# A helical minibinder against a Chryseobacterium DUF4968 protein

An isoleucine in a loop of the target, a DUF4968 domain-containing protein from Chryseobacterium, lay against the second helix of an 80-residue minibinder. Beside it, the target's strands offered a mixture of hydrophobic and polar side chains.

Target sequence: MKKILLILAVGLTMHSLSAQTKTFSYNMVQIVKNMNVTELATRKTKIVVNKTKNTISIIDSEFPTPYVFKIDSYCDITTPSINCMIRDTQNKLNFFSYNKNRLEIMDIAGDGTRYINIKP

Starting binder: DPKIFEIISELTPFARGLGFSDEEIEVAILFLLLLFRLEENGDFDDETLDNMLKAFLSYFPDEDAKPVLEQILKLLREAA

All structures and effects described here came from computation, not from experiment. Each step made two substitutions in the current lead, the best design up to that point. Numbered positions always belong to the binder.

## The hydrophobic centre and its borders

The first step changed L to I at position 30 and N to Q at position 41. The leucine had rested on target M85, L93, N94, D107 and the loop isoleucine, I108, while the asparagine had grazed target R102 and R114. Predicted affinity fell sharply, and no reliable pose emerged. Branching nearer the backbone may have spoiled the leucine's fit, although the substitutions were not tested separately.

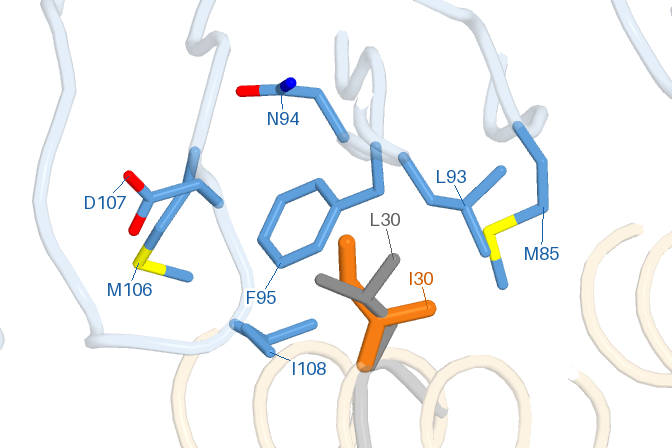
L to I at position 30, overlaid on the earlier pose near target M85, L93 and I108, with the old side chain gray, the new one orange and target residues blue. In every panel, a dashed line is a polar contact in that particular model; the text follows the consensus of the predictions, so the two can differ.

Next came L to I at position 38 and Y to E at position 59. The leucine had lightly touched target N83, S97 and R102; the tyrosine had hydrogen-bonded to target D72 and lain against S73 and M85. The variant was predicted to bind far worse and could not be placed with confidence. Glutamate probably forfeited the ring's packing while bringing negative charge toward target D72.

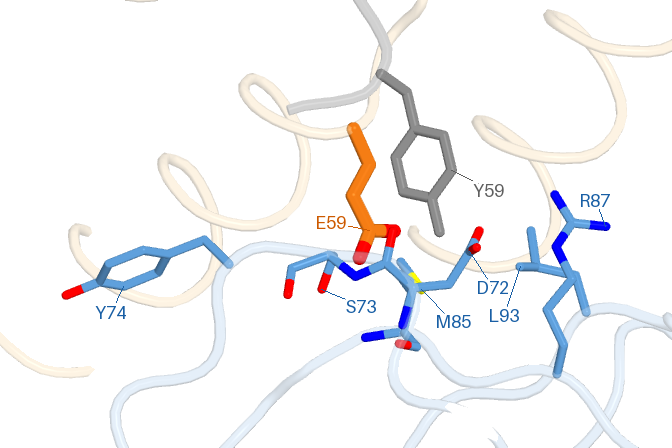
Y to E at position 59, overlaid on the earlier pose near target D72, S73 and M85.

The third step changed F to N at position 5 and L to R at position 33, which had contacted target N34 and target M35 and I108, respectively. Predicted affinity rose greatly, and this became the current lead. Binder N5 only brushed target N34, but binder R33 stretched across target M35, M106, I108, A109 and G110 and hydrogen-bonded to the I108 backbone. Arginine's long stem plausibly preserved hydrophobic packing while its tip reached a backbone carbonyl, though either substitution could have contributed. Binder N41, E47 and N51 also gained contacts.

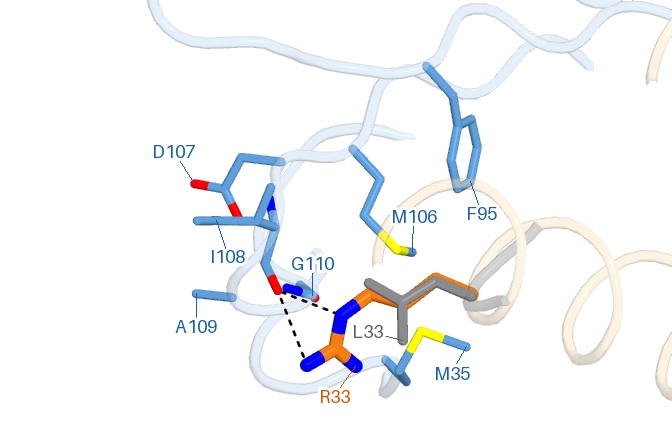
L to R at position 33, with target M35, M106 and I108 to G110.

The new lead received N to D at position 5 and L to N at position 38. The asparagine had skimmed target N34, and the leucine target N83 and S97. Predicted binding was much worse. Neither new residue held a steady contact, the binder shifted, and its L30 left target M85 and L93. Even lightly engaged residues may therefore have helped to seat the helices.

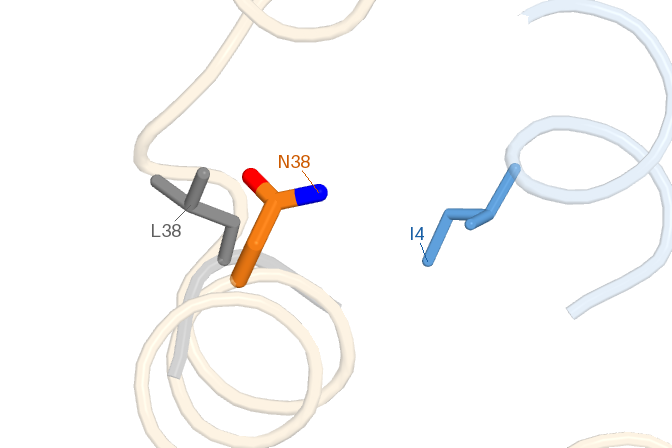
L to N at position 38, with the old binder overlaid on the new pose and target I4 drawn.

## The polar rim and the neighbouring strands

Step five changed D to E at position 43 and T to V at position 48. The aspartate had formed a hydrogen bond with target N99 and a salt bridge with R102; the threonine had hydrogen-bonded to target S81. Predicted affinity fell. Glutamate kept both interactions, whereas valine only grazed target S81 and N83, and binder N41 and E47 lost packing. The missing hydroxyl was a likely cause.

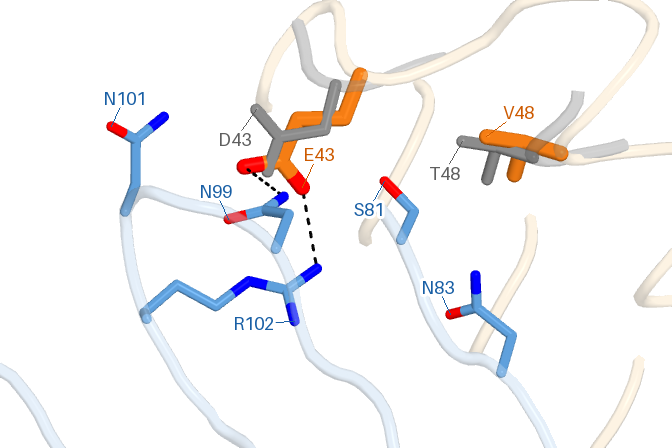
D to E at position 43 and T to V at position 48, with target S81, N99 and R102.

R to K at position 37 was paired with A to I at position 55. The arginine had hydrogen-bonded to the target's M35 backbone and formed a salt bridge with E104, despite nearby target R114. The alanine had just reached target S73, Y74 and N83 to M85. Modelled affinity dropped steeply, leaving no dependable pose. Lysine may have lacked arginine's reach and bonding geometry, or isoleucine may have been too bulky.

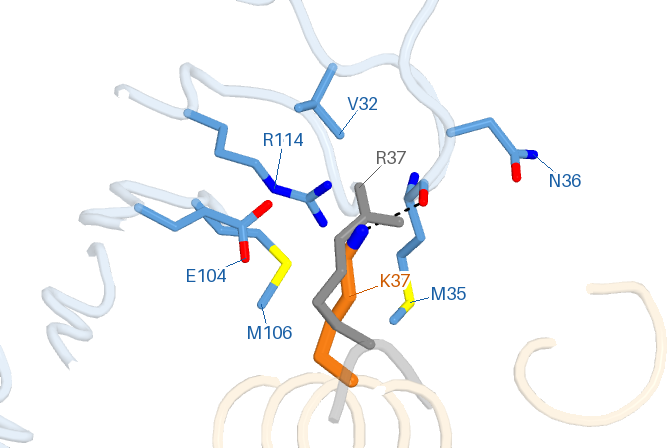
R to K at position 37, with target M35, E104 and R114.

Step seven changed F to L at position 36, which had brushed target M35, and A to Y at position 55, lightly touching target S73 and N83. This design was predicted to bind far worse, and its placement was uncertain. A tyrosine ring probably needed more room than the alanine site offered.

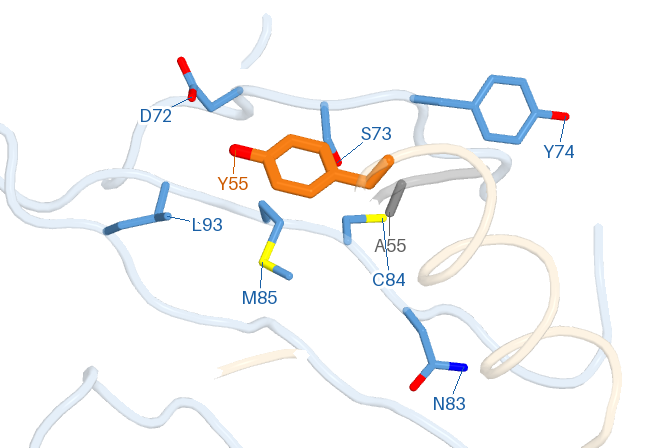
A to Y at position 55, overlaid on the earlier pose near target S73, Y74, N83 and M85.

Then came E to Y at position 23 and T to S at position 48, previously salt-bridged to target R87 and hydrogen-bonded to target S81, respectively. Predicted affinity fell a long way. Tyrosine packed against and hydrogen-bonded to target R87, and serine retained the threonine's bond, but binder N51 lost its bond to target N83. The neutral ring may have been a poor replacement for a charge pair.

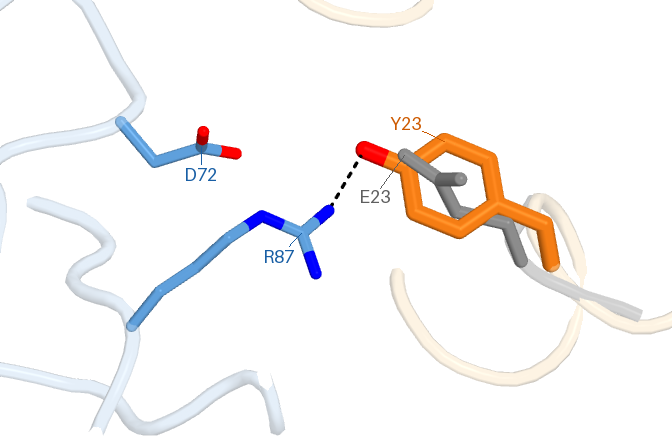
E to Y at position 23, with target D72 and R87.

Step nine combined F to L at position 36, which had grazed target M35, with R to M at position 37, which had linked target M35 and E104. Computed binding was far weaker. Leucine kept the glancing contact, and methionine lay against target F95 and E104 without the hydrogen bond or salt bridge. Packing alone apparently could not replace arginine's polar interactions.

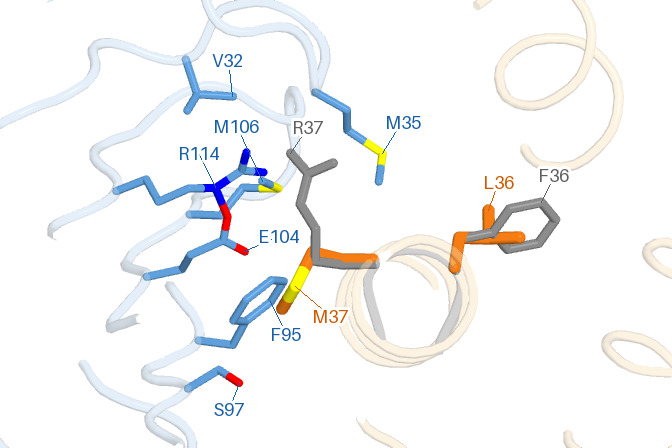
R to M at position 37 and F to L at position 36, with target M35, F95 and E104.

N to R at position 41 accompanied T to V at position 48. The asparagine had leaned on target R102, and the threonine had bonded to target S81. Predicted affinity plunged, and no trustworthy pose remained. Repulsion from target R102 and R114 may have compounded the loss of the hydroxyl.

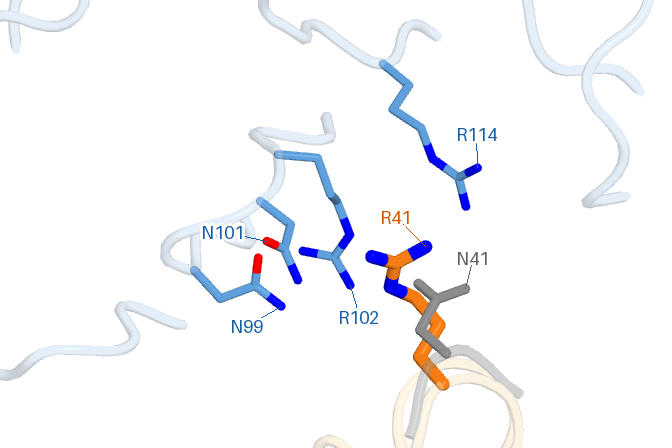
N to R at position 41, with target N99, R102 and R114.

Step eleven changed L to K at position 30, nestled among target M85, L93 and I108, and T to F at position 48, the partner of target S81. The result was predicted to bind much worse, with no convincing arrangement on the target. Both substitutions plausibly mismatched their surroundings, putting charge in a hydrophobic patch and a large ring at a small polar site.

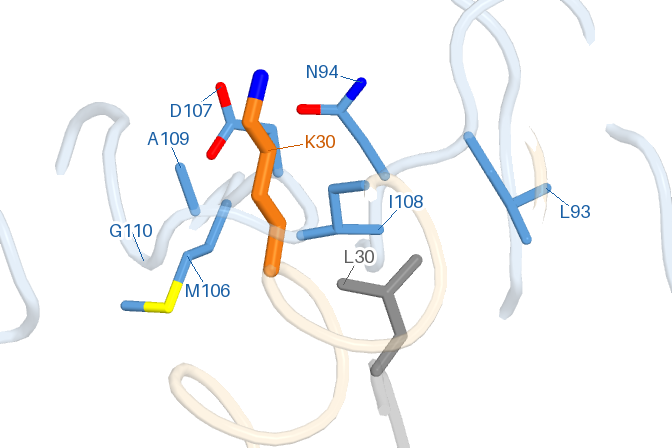
L to K at position 30, overlaid on the earlier pose near target L93, M106 and I108.

## The surface facing the third helix

The following step changed N to Q at position 51 and V to I at position 68. The asparagine had hydrogen-bonded to target S81 and N83; the valine had made no lasting target contact. Predicted affinity rose, and both substitutions passed into the current lead. Glutamine kept those partners and added a hydrogen bond to target T79, although binder L34 and E47 lost some packing. Its extra methylene probably supplied the reach. Binder I68 still had no steady contact, but an indirect contribution could not be excluded.

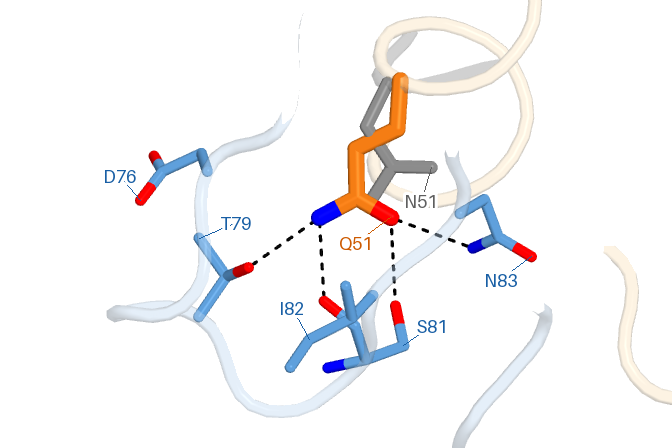
N to Q at position 51, with target T79, S81 and N83.

This lead received L to N at position 34, which had rested on target F95, and A to I at position 55, which had skimmed target S73 and N83 to M85. Predicted binding worsened greatly. Asparagine still met target F95 and isoleucine packed more fully, but binder Q51 lost a bond to target S81, and binder R33 and R37 lost some packing. Added bulk may have displaced neighbouring contacts, while an amide probably suited the aromatic ring less well than leucine.

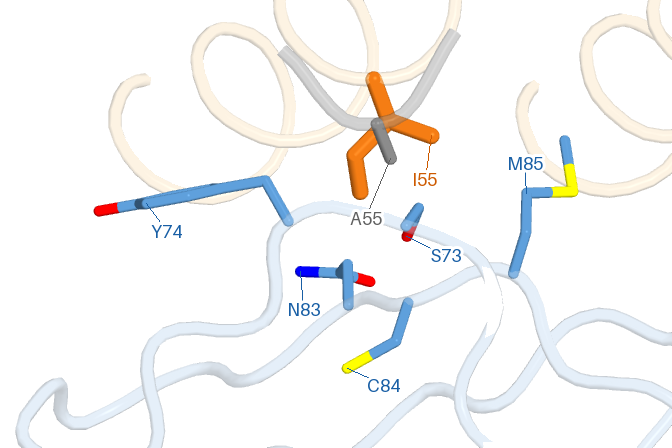
A to I at position 55, with target S73, N83, C84 and M85.

Step fourteen changed L to S at position 38, which had grazed target S97, and A to N at position 55, just touching target S73 and N83. Modelled affinity fell sharply. Serine held no steady contact, while asparagine hydrogen-bonded to target S73 and the N83 backbone. Binder R37, N41 and Q51 all lost contacts, suggesting that the new bonds came at the expense of the wider fit.

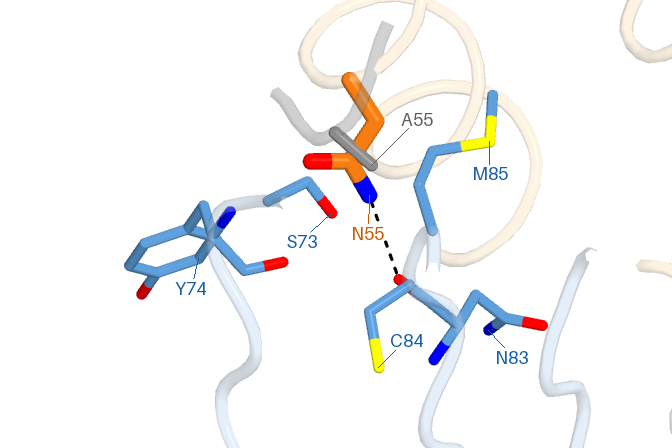
A to N at position 55, with target S73, Y74 and N83.

## Along the second helix and out to the edges

I to A at position 29 came with F to Y at position 36. The isoleucine had pressed against target I108, and the phenylalanine had brushed target M35. The variant was predicted to bind far worse. Neither replacement kept a stable contact, binder L30 lost part of its packing, and binder R37 lost its backbone hydrogen bond. The isoleucine may have helped brace the helix against the target loop.

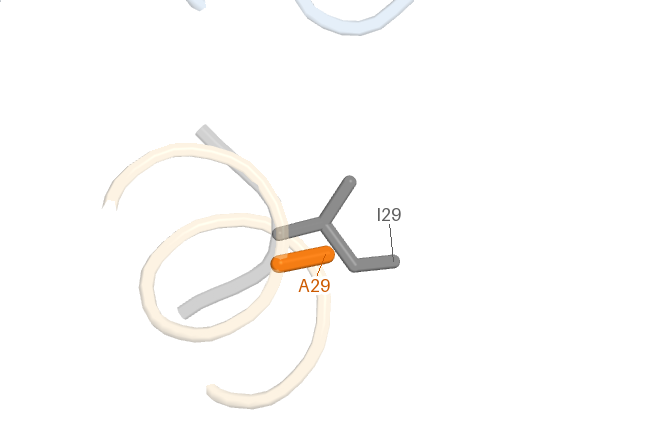
I to A at position 29, with the old binder overlaid on the new pose and no target residue near enough to draw.

Step sixteen changed L to M at position 30, seated on target M85, L93 and I108, and R to I at position 37, bonded to target M35 and E104. Predicted affinity dropped heavily, and the pose was unresolved. Isoleucine could not supply arginine's polar bonds, and flexible methionine may have fitted less snugly than leucine.

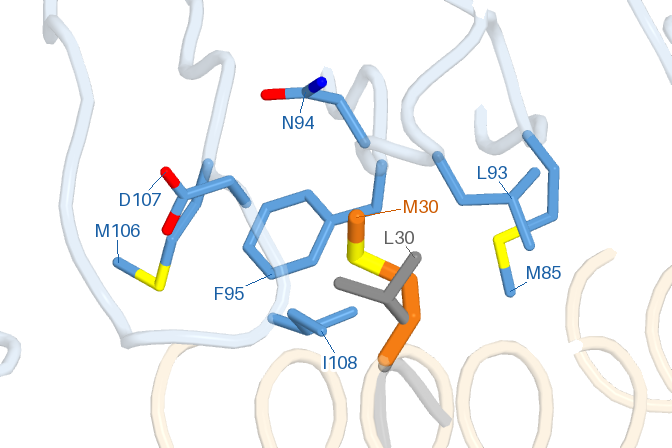
L to M at position 30, overlaid on the earlier pose near target M85, L93 and I108.

Next were E to D at position 23 and E to R at position 47. The first glutamate had paired with target R87; the second had touched target T79 and hydrogen-bonded to S81. The design was predicted to bind worse. Aspartate lost the salt bridge, presumably for lack of reach, and arginine merely grazed target P80.

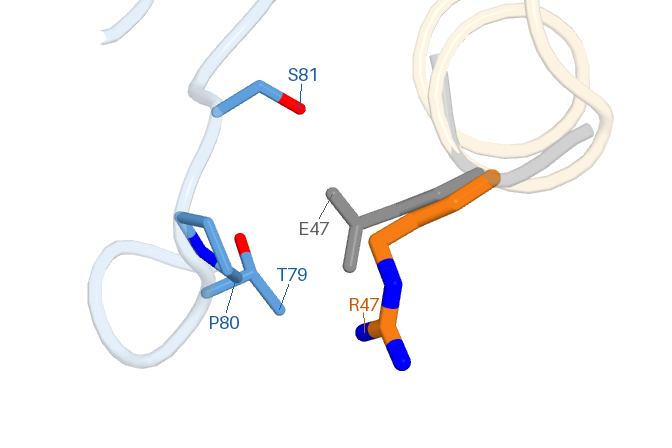
E to R at position 47, with target T79, P80 and S81.

Step eighteen changed V to A at position 27, which had lightly met target M85 and L93, and K to V at position 54, which had lain against target Y74. Predicted affinity fell steeply. Both replacements kept those contacts, so local packing did not explain the result. Contacts lost by binder N41, Q51 and S58 hinted at a broader disturbance.

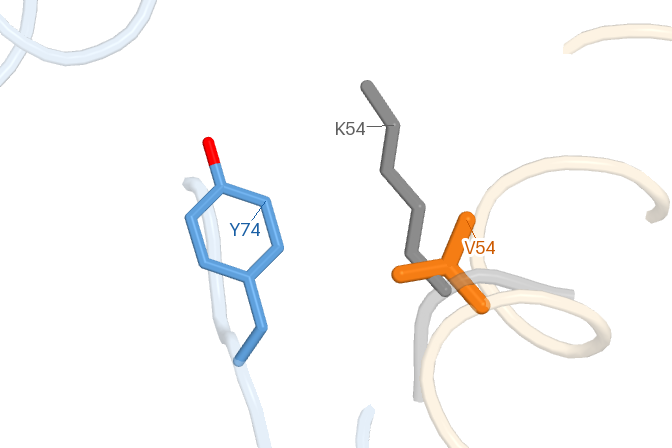
K to V at position 54, with target Y74.

## The interface as a whole

The best design was the lead from step twelve, predicted to bind far better than the start. It carried F to N at position 5, L to R at position 33, N to Q at position 51 and V to I at position 68, and its interface was modelled with confidence.

Final binder: DPKINEIISELTPFARGLGFSDEEIEVAILFLRLLFRLEENGDFDDETLDQMLKAFLSYFPDEDAKPILEQILKLLREAA

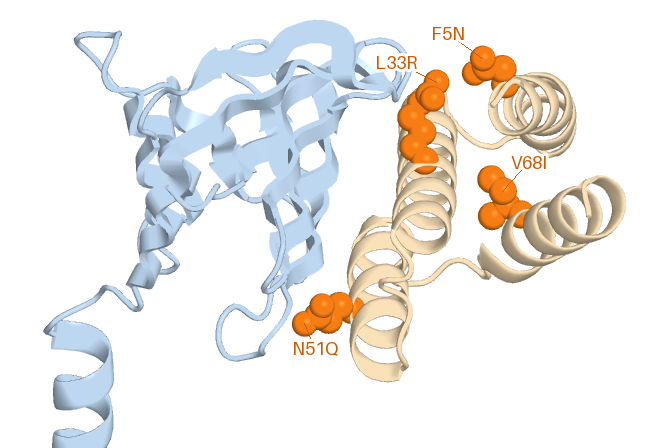
The final complex, with the target pale blue, the binder pale orange and side chains differing from the start as orange spheres.

Because substitutions came in pairs, preferences at single positions remained inferences. On the second helix, the predictions favored hydrophobic I29 and L30 against the target's I108 and its neighbouring patch, L34 against target F95, and arginines at positions 33 and 37 that combined packing with hydrogen bonds to the target backbone. On the third helix, they favored polar T48 and Q51 around target S81, a small alanine at position 55, and tyrosine at position 59 beside target D72. Binder E23 and D43 supplied negative charges opposite target R87 and R102.

The predictions disfavored designs that enlarged position 55, replaced binder L30 or R37, made position 38 polar, or introduced like charges near target D72 or R102. New local contacts tended to be favored only when the established network stayed largely intact.